Design review: a minibinder for a DUF503 protein from Fusobacteriaceae

The target is a DUF503 domain-containing protein from Fusobacteriaceae, and the sequence used may be one domain of it.

Target sequence: MYVAAVKIKIRFVISFSLKDKRMRLRSIKDKFTSKFKTQLTEVELQDNKNFTVLGFSFVTGSYSLAQSIEGKMVAYIEDNCEDEIVDIDSYIEKF

The site combines a helical face, running from Tyr63 to Glu78, with strand residues that include Arg11 and most of the stretch from Glu84 to Glu93. It mixes charged side chains with nonpolar ones such as Val74, Ile88 and Ile92. The binder is an 89-residue minibinder that meets this surface with three helices and a loop.

Starting design: SKEKVIKIYQRRAKIQLLRQIEEEKGPEVRKKAKEIMNKNASLFYNAAKEIILEFFKNNPPSYEASQILIKILVEKNRELLEKRAPELQ

All structures and outcomes here come from computation, and none from experiment. Every mutation is in the binder and is made on the running best, initially the starting design. Both chains start with an Arg11 and a Tyr63, so these need particular care.

Trial 1 combines Arg30Tyr in helix 2 with Tyr63Val in helix 3. Binder Arg30 forms a salt bridge with target Glu84, packs against target Val86 and hydrogen-bonds to its backbone, though it sits near the like charge of target Arg11. Binder Tyr63 rests on target Tyr63, Tyr91 and Ile92. Compared with the running best, this binder shows a predicted loss of affinity. It cannot be placed reliably on the target, and either the lost charge or the smaller side chain at 63 could be responsible.

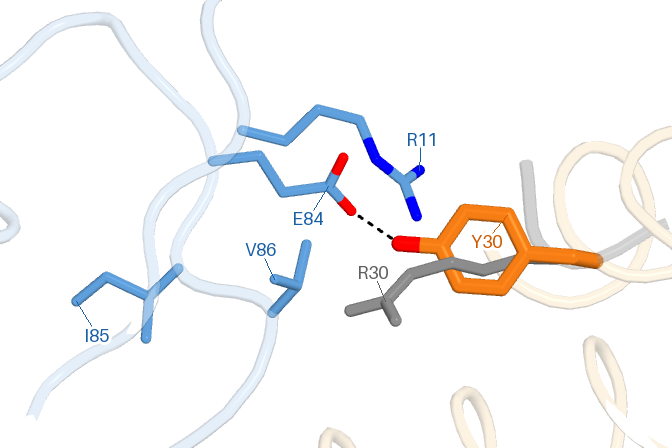
Arg30Tyr near target Arg11, Glu84 and Val86, with the old side chain gray, the new one orange and target residues blue. Each close-up shows one of several predicted models, with close polar atoms joined by dashes; only those that persist from model to model count as bonds in the text.

Trial 2 makes Glu22Asp in helix 1, where the glutamate pairs with target Arg11. The mutation is expected to weaken the complex, and no dependable binding geometry emerges. Aspartate keeps the charge but is one carbon shorter, so reach may matter for this salt bridge.

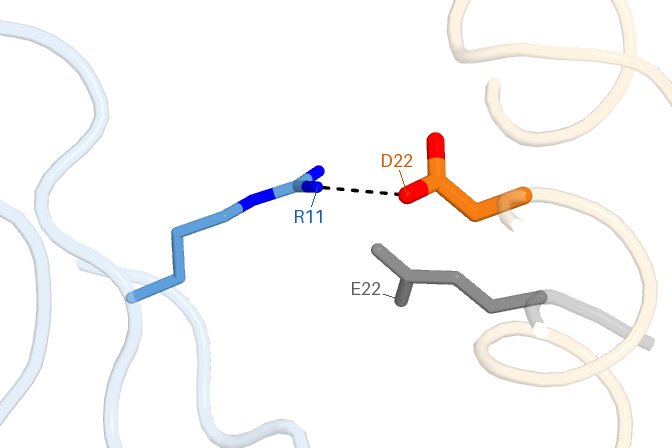
Glu22Asp beside target Arg11.

Trial 3 makes Lys34Asn in helix 2, replacing a salt-bridge partner of target Glu84. Interaction with the target is predicted to be disfavoured. The variant's position is uncertain, but a short, neutral amide probably cannot stand in for a long, positive side chain.

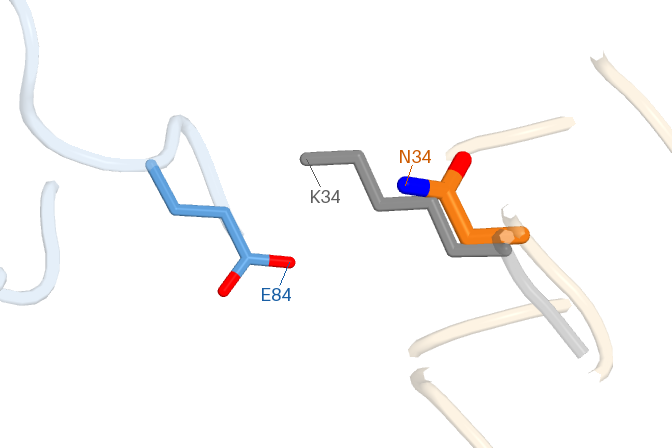
Lys34Asn beside target Glu84.

Trial 4 returns to the partner of target Arg11 with Glu22Trp. This binder is modelled to stick to the target less well than the running best, again without a trustworthy placement. Since both a shorter acid and a large aromatic fall short, the position seems to need glutamate's combination of charge and length.

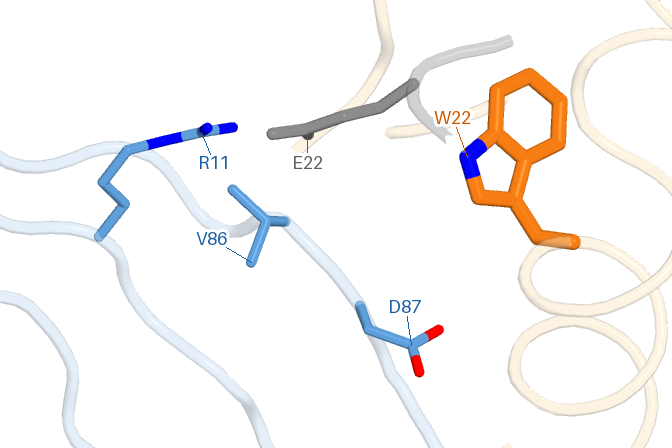
Glu22Trp laid onto the earlier design's pose, near target Arg11, Val86 and Asp87.

Trial 5 pairs Arg12Gly in helix 1 with Lys34Tyr. Binder Arg12 makes a salt bridge to target Glu70, a hydrogen bond to Ser90 and contact with Ile88, while binder Lys34 pairs with target Glu84. After these mutations, the binder is predicted to bind more loosely, and its orientation is unresolved. Both remove a positive charge facing an acid, and glycine can also destabilize a helix, so their shares cannot be separated.

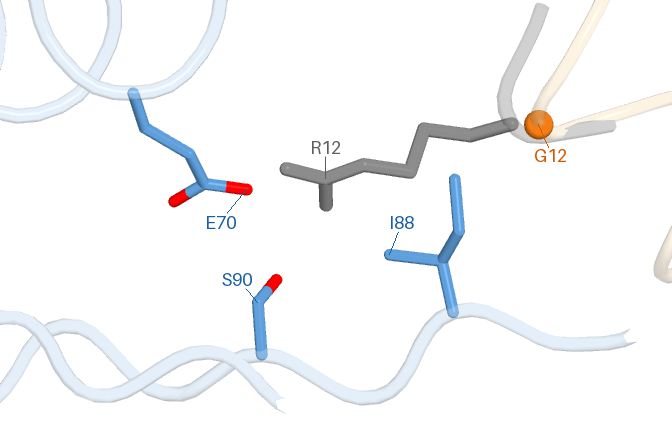
Arg12Gly near target Glu70, Ile88 and Ser90.

Trial 6 makes Ile15Phe in helix 1, where isoleucine lies against target Ile85, Asp87 and Ile88. Relative to the running best, computed affinity falls. There is no reliable model of the new contacts, but the ring may be too bulky for a position so close to the strand.

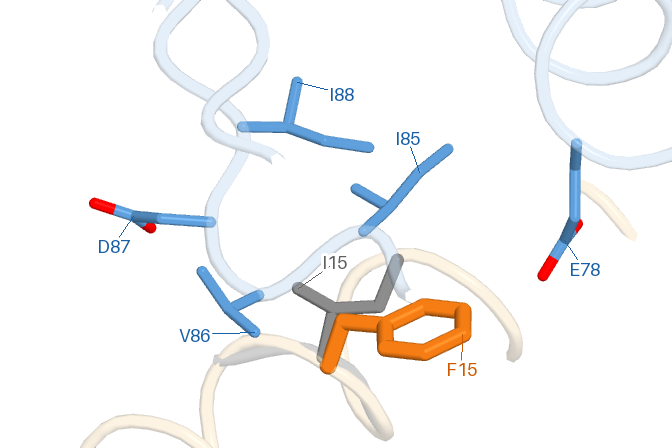
Ile15Phe laid onto the earlier design's pose, near target Glu78 and Ile85 through Ile88.

Trial 7 makes Ser66Leu in helix 3. The serine hydrogen-bonds to target Tyr63 and Gln67. The change is expected to weaken the complex, and it leaves the docking uncertain. Leucine has no hydroxyl and takes more room, which suggests that a small polar residue suits this spot. With none of these variants kept, the starting design is still the running best.

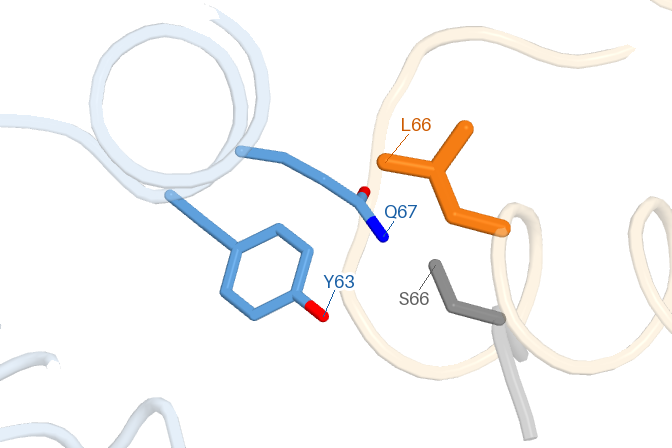
Ser66Leu beside target Tyr63 and Gln67.

Trial 8 combines Arg12His with Tyr63Gln. The binder's arginine touches target Glu70, Ile88 and Ser90, and its tyrosine lies on target Tyr63, Tyr91 and Ile92. Under this variant, interaction is predicted to be favoured, and both mutations are carried forward. Binder His12 hydrogen-bonds to target Glu70 and stays against Ile88. Binder Gln63 contacts target Tyr91 and hydrogen-bonds to the backbone of Ile92, while binder Arg11 shifts from target Ala75 to Val74. An amide is well suited to exposed strand backbone, but this trial cannot credit either mutation alone.

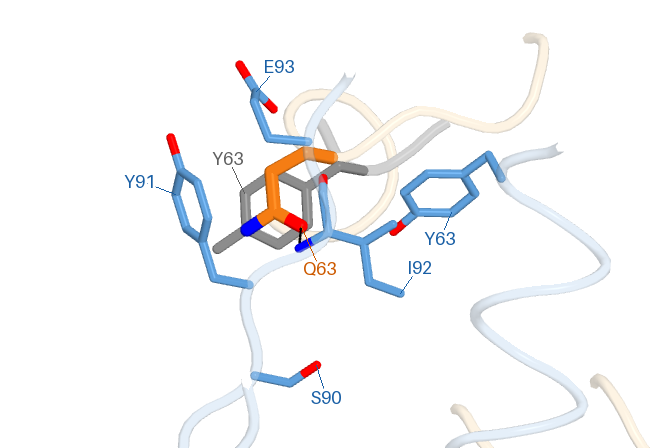
Tyr63Gln among target Tyr63, Ser90, Tyr91, Ile92 and Glu93.

Trial 9 makes Lys34Glu, at the lysine that pairs with target Glu84. The resulting binder is modelled to stick far worse than the running best and has no well-defined placement. Charge reversal probably turns attraction into repulsion, consistent with the earlier losses when this position is neutral.

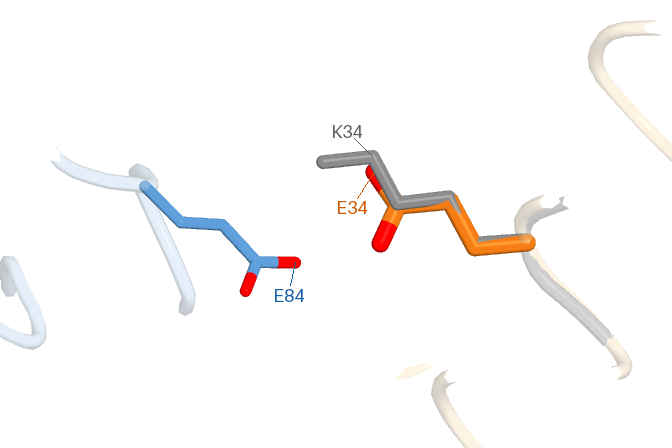
Lys34Glu laid onto the earlier design's pose, beside target Glu84.

Trial 10 makes Arg11Val and Ile15Asn, a turn apart in helix 1. Binder Arg11 lies on target Val74 and Ile88 and forms a salt bridge with Glu78. Binder Ile15 rests on target Asp87 and Ile88. After these mutations, predicted binding is much looser, and the model gives no dependable arrangement. Shortening one side chain and making the other polar plausibly strips the cover from target Ile88, though neither change is tested alone.

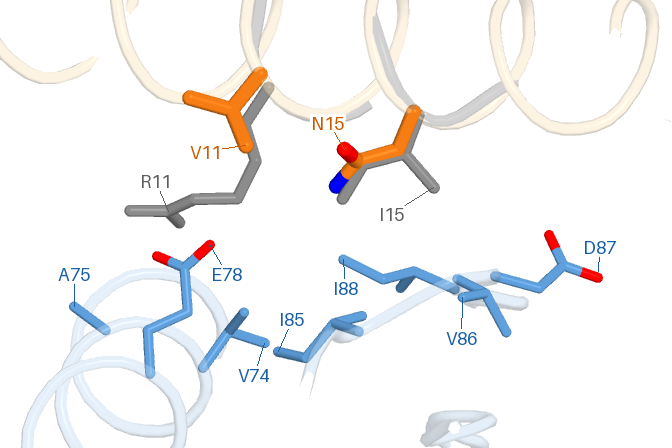
Arg11Val and Ile15Asn laid onto the earlier design's pose, near target Val74, Glu78, Asp87 and Ile88.

Trial 11 makes Lys4Asp near the start of helix 1, where the lysine has no consistent target contact. In comparison to the running best, the binder shows a large predicted gain in affinity, and Asp4 is kept. It sits against target Ser68 and hydrogen-bonds to it. Binder Val5 and Ile8 now reach target Gln67, and Ile8 also meets Glu70, although binder Arg30 loses its hydrogen bond to the target backbone. The acid probably seats this end of the helix more closely, and may suit nearby target Lys72 better than another lysine does.

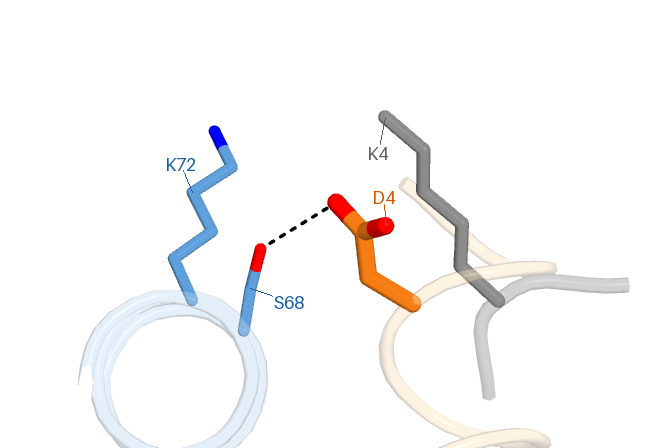
Lys4Asp near target Ser68 and Lys72.

Trial 12 makes Arg19Lys in helix 1, where arginine lies against target Asp87 and forms a salt bridge with it. The mutation is expected to strengthen the complex and joins the running best. Lysine makes the same interactions, so the contacts do not explain the gain.

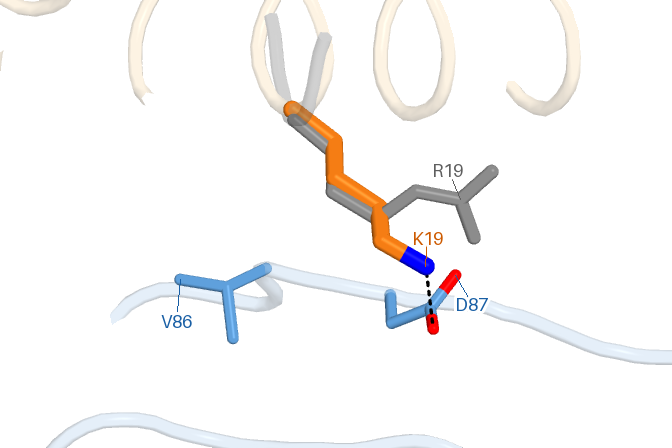
Arg19Lys near target Val86 and Asp87.

Trial 13 makes Pro27Leu in helix 2, at a position with no steady hold on the target. Interaction is predicted to be essentially unaffected, and proline stays. Leucine only grazes target Arg11, so the position is probably too peripheral for this change to count.

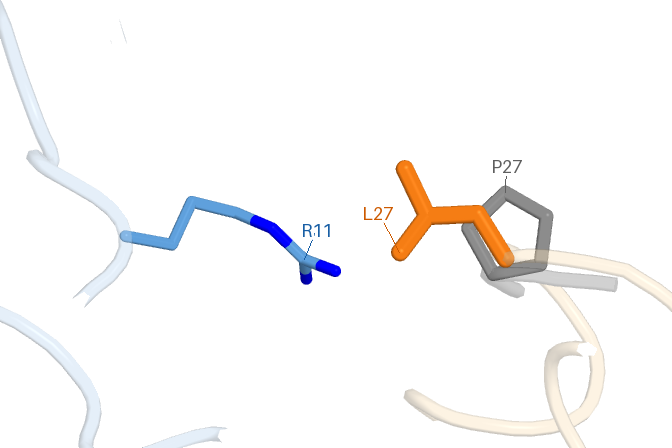
Pro27Leu near target Arg11.

Trial 14 makes Tyr9Arg in helix 1. The tyrosine lies against target Gln67 and hydrogen-bonds to it. The variant is modelled to stick about as well as the running best and is not adopted. Arginine keeps the hydrogen bond without the packing. Elsewhere, binder Arg11 leaves target Val74, and binder His12 loses a hydrogen bond it has acquired to target Ser90. The ring at position 9 appears dispensable, perhaps because the polar link survives.

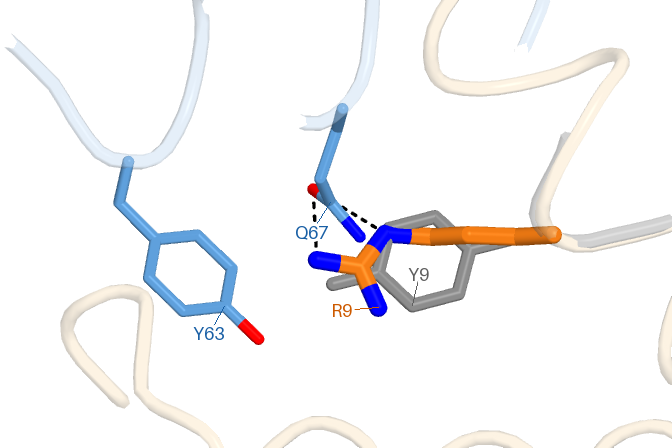
Tyr9Arg near target Tyr63 and Gln67.

Trial 15 makes Ile8Trp in helix 1, where isoleucine covers target Gln67, Glu70, Gly71 and Val74. After this mutation, the binder is predicted to bind tighter, and Trp8 is carried forward. It remains against target Gln67 and Glu70, gives up Gly71 and Val74, reaches Ile92 and hydrogen-bonds to Glu70. The indole offers both a broad surface to span helix and strand and an NH for the acid. That apparently outweighs losses elsewhere: a salt bridge present by now between binder Asp4 and target Lys72, and the contacts of binder Val5 with target Gln67 and binder Arg11 with target Ala75.

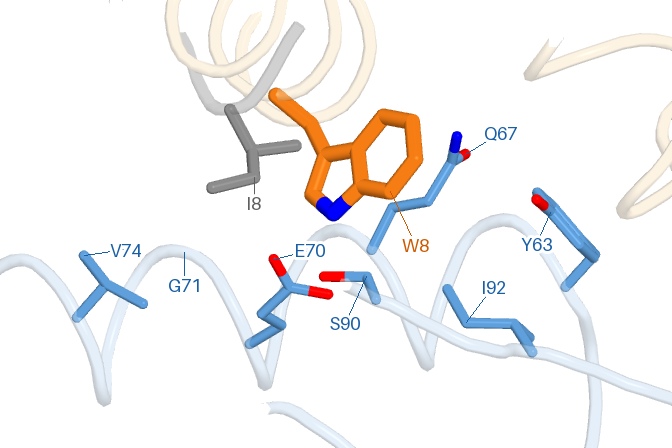
Ile8Trp among target Gln67, Glu70, Gly71, Val74 and Ile92.

Trial 16 combines Lys19Val with Ser66Leu. Binder Lys19 pairs with target Asp87, and binder Ser66 hydrogen-bonds to target Tyr63. Against the running best, the binder shows a large computed loss of affinity. Both new side chains touch the same partners, but the salt bridge and hydrogen bond are gone. Binder His12, Ile15 and Pro61 also lose contacts, while binder Arg11 gains target Ile88 and binder Arg30 regains its backbone hydrogen bond. Nonpolar contact seems a poor substitute here. Ser66Leu is already unfavourable alone, so the cost of Lys19Val remains unknown.

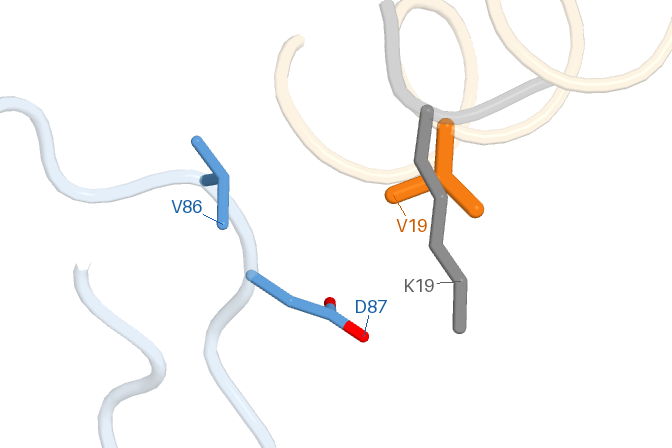
Lys19Val near target Val86 and Asp87.

Trial 17 makes Arg11Phe, replacing the binder arginine that rests on target Val74 and pairs with Glu78. The mutation is expected to leave the strength of the complex about unchanged, so arginine stays. Phenylalanine lies on target Val74, Glu78 and Ile88, and binder Gln16 and Arg30 gain hydrogen bonds to the target backbone. These additions may offset the missing salt bridge, suggesting that size matters here at least as much as charge.

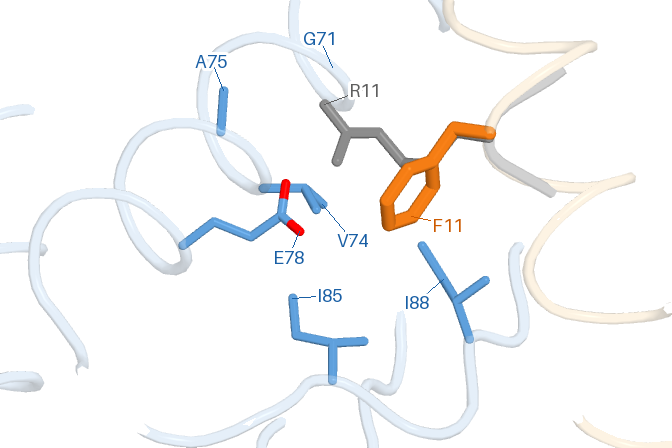
Arg11Phe among target Val74, Ala75, Glu78 and Ile88.

Trial 18 makes Trp8Ile and Gln63Tyr, restoring the starting residues at both positions. Binder Trp8 spans target Gln67, Glu70 and Ile92 and hydrogen-bonds to Glu70. Binder Gln63 by now hydrogen-bonds to the backbone of target Ser90 and Ile92 and lies against Tyr91 and Glu93. Interaction is predicted to be strongly disfavoured, and the pair is dropped. Ile8 returns to its former helical patch and binder Tyr63 touches only target Tyr91, so the hydrogen bonds from both positions disappear. Contacts gained by binder Ser1, Asp4 and Val5 do not compensate. The loss is more marked than the gain from Ile8Trp alone, which suggests that Gln63 also contributes.

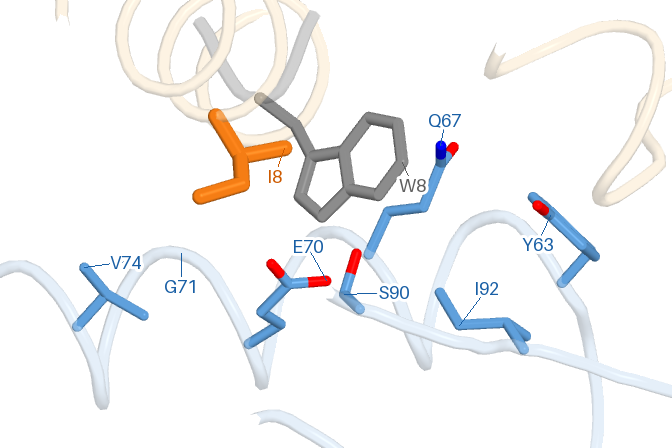
Trp8Ile among target Gln67, Glu70, Gly71, Val74 and Ile92.

The best design overall is the one from trial 15, carrying Lys4Asp, Ile8Trp, Arg12His, Arg19Lys and Tyr63Gln. Its interface is modelled with confidence, and it is predicted to bind far better than the starting design.

Final design: SKEDVIKWYQRHAKIQLLKQIEEEKGPEVRKKAKEIMNKNASLFYNAAKEIILEFFKNNPPSQEASQILIKILVEKNRELLEKRAPELQ

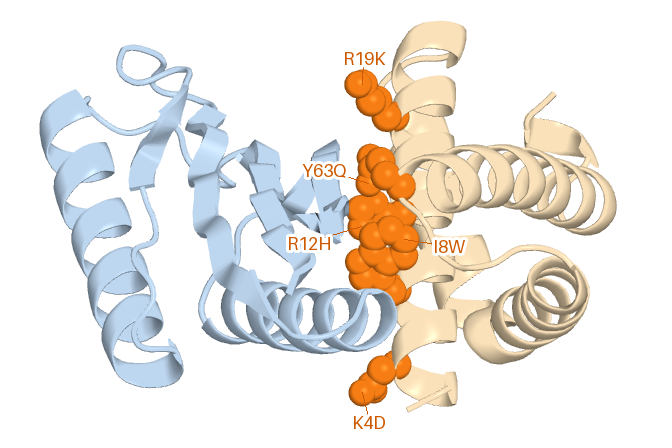
The final complex, with the target pale blue, the binder pale orange and side chains that differ from the start shown as orange spheres.

The predictions favour a binder whose first helix carries much of the interface, touching both the target's helix and its strands. They favour aspartate at binder position 4, facing target Ser68, and tryptophan at 8, linking target Glu70 to Ile92. Isoleucine is preferred to phenylalanine at 15, against target Ile88. Histidine at 12 fits beside target Glu70 and Ser90, though its own contribution is never isolated. In helix 3, the models favour glutamine at 63 to hydrogen-bond to the target's strand backbone, and a small hydroxyl-bearing residue at 66 for target Tyr63.

Around the strands, the predictions favour complementary charges with enough reach: binder Lys19 for target Asp87, binder Glu22 for target Arg11, and binder Lys34 for target Glu84, which binder Arg30 also engages. There is more freedom at binder position 9, which accepts tyrosine or arginine, at 11, which accepts arginine or phenylalanine, and at peripheral position 27. On these predictions, the things to avoid are lysine at 4, extra bulk at 15, a shorter or uncharged residue at 22, a neutral or acidic one at 34, and leucine in place of the hydrogen-bonding serine at 66.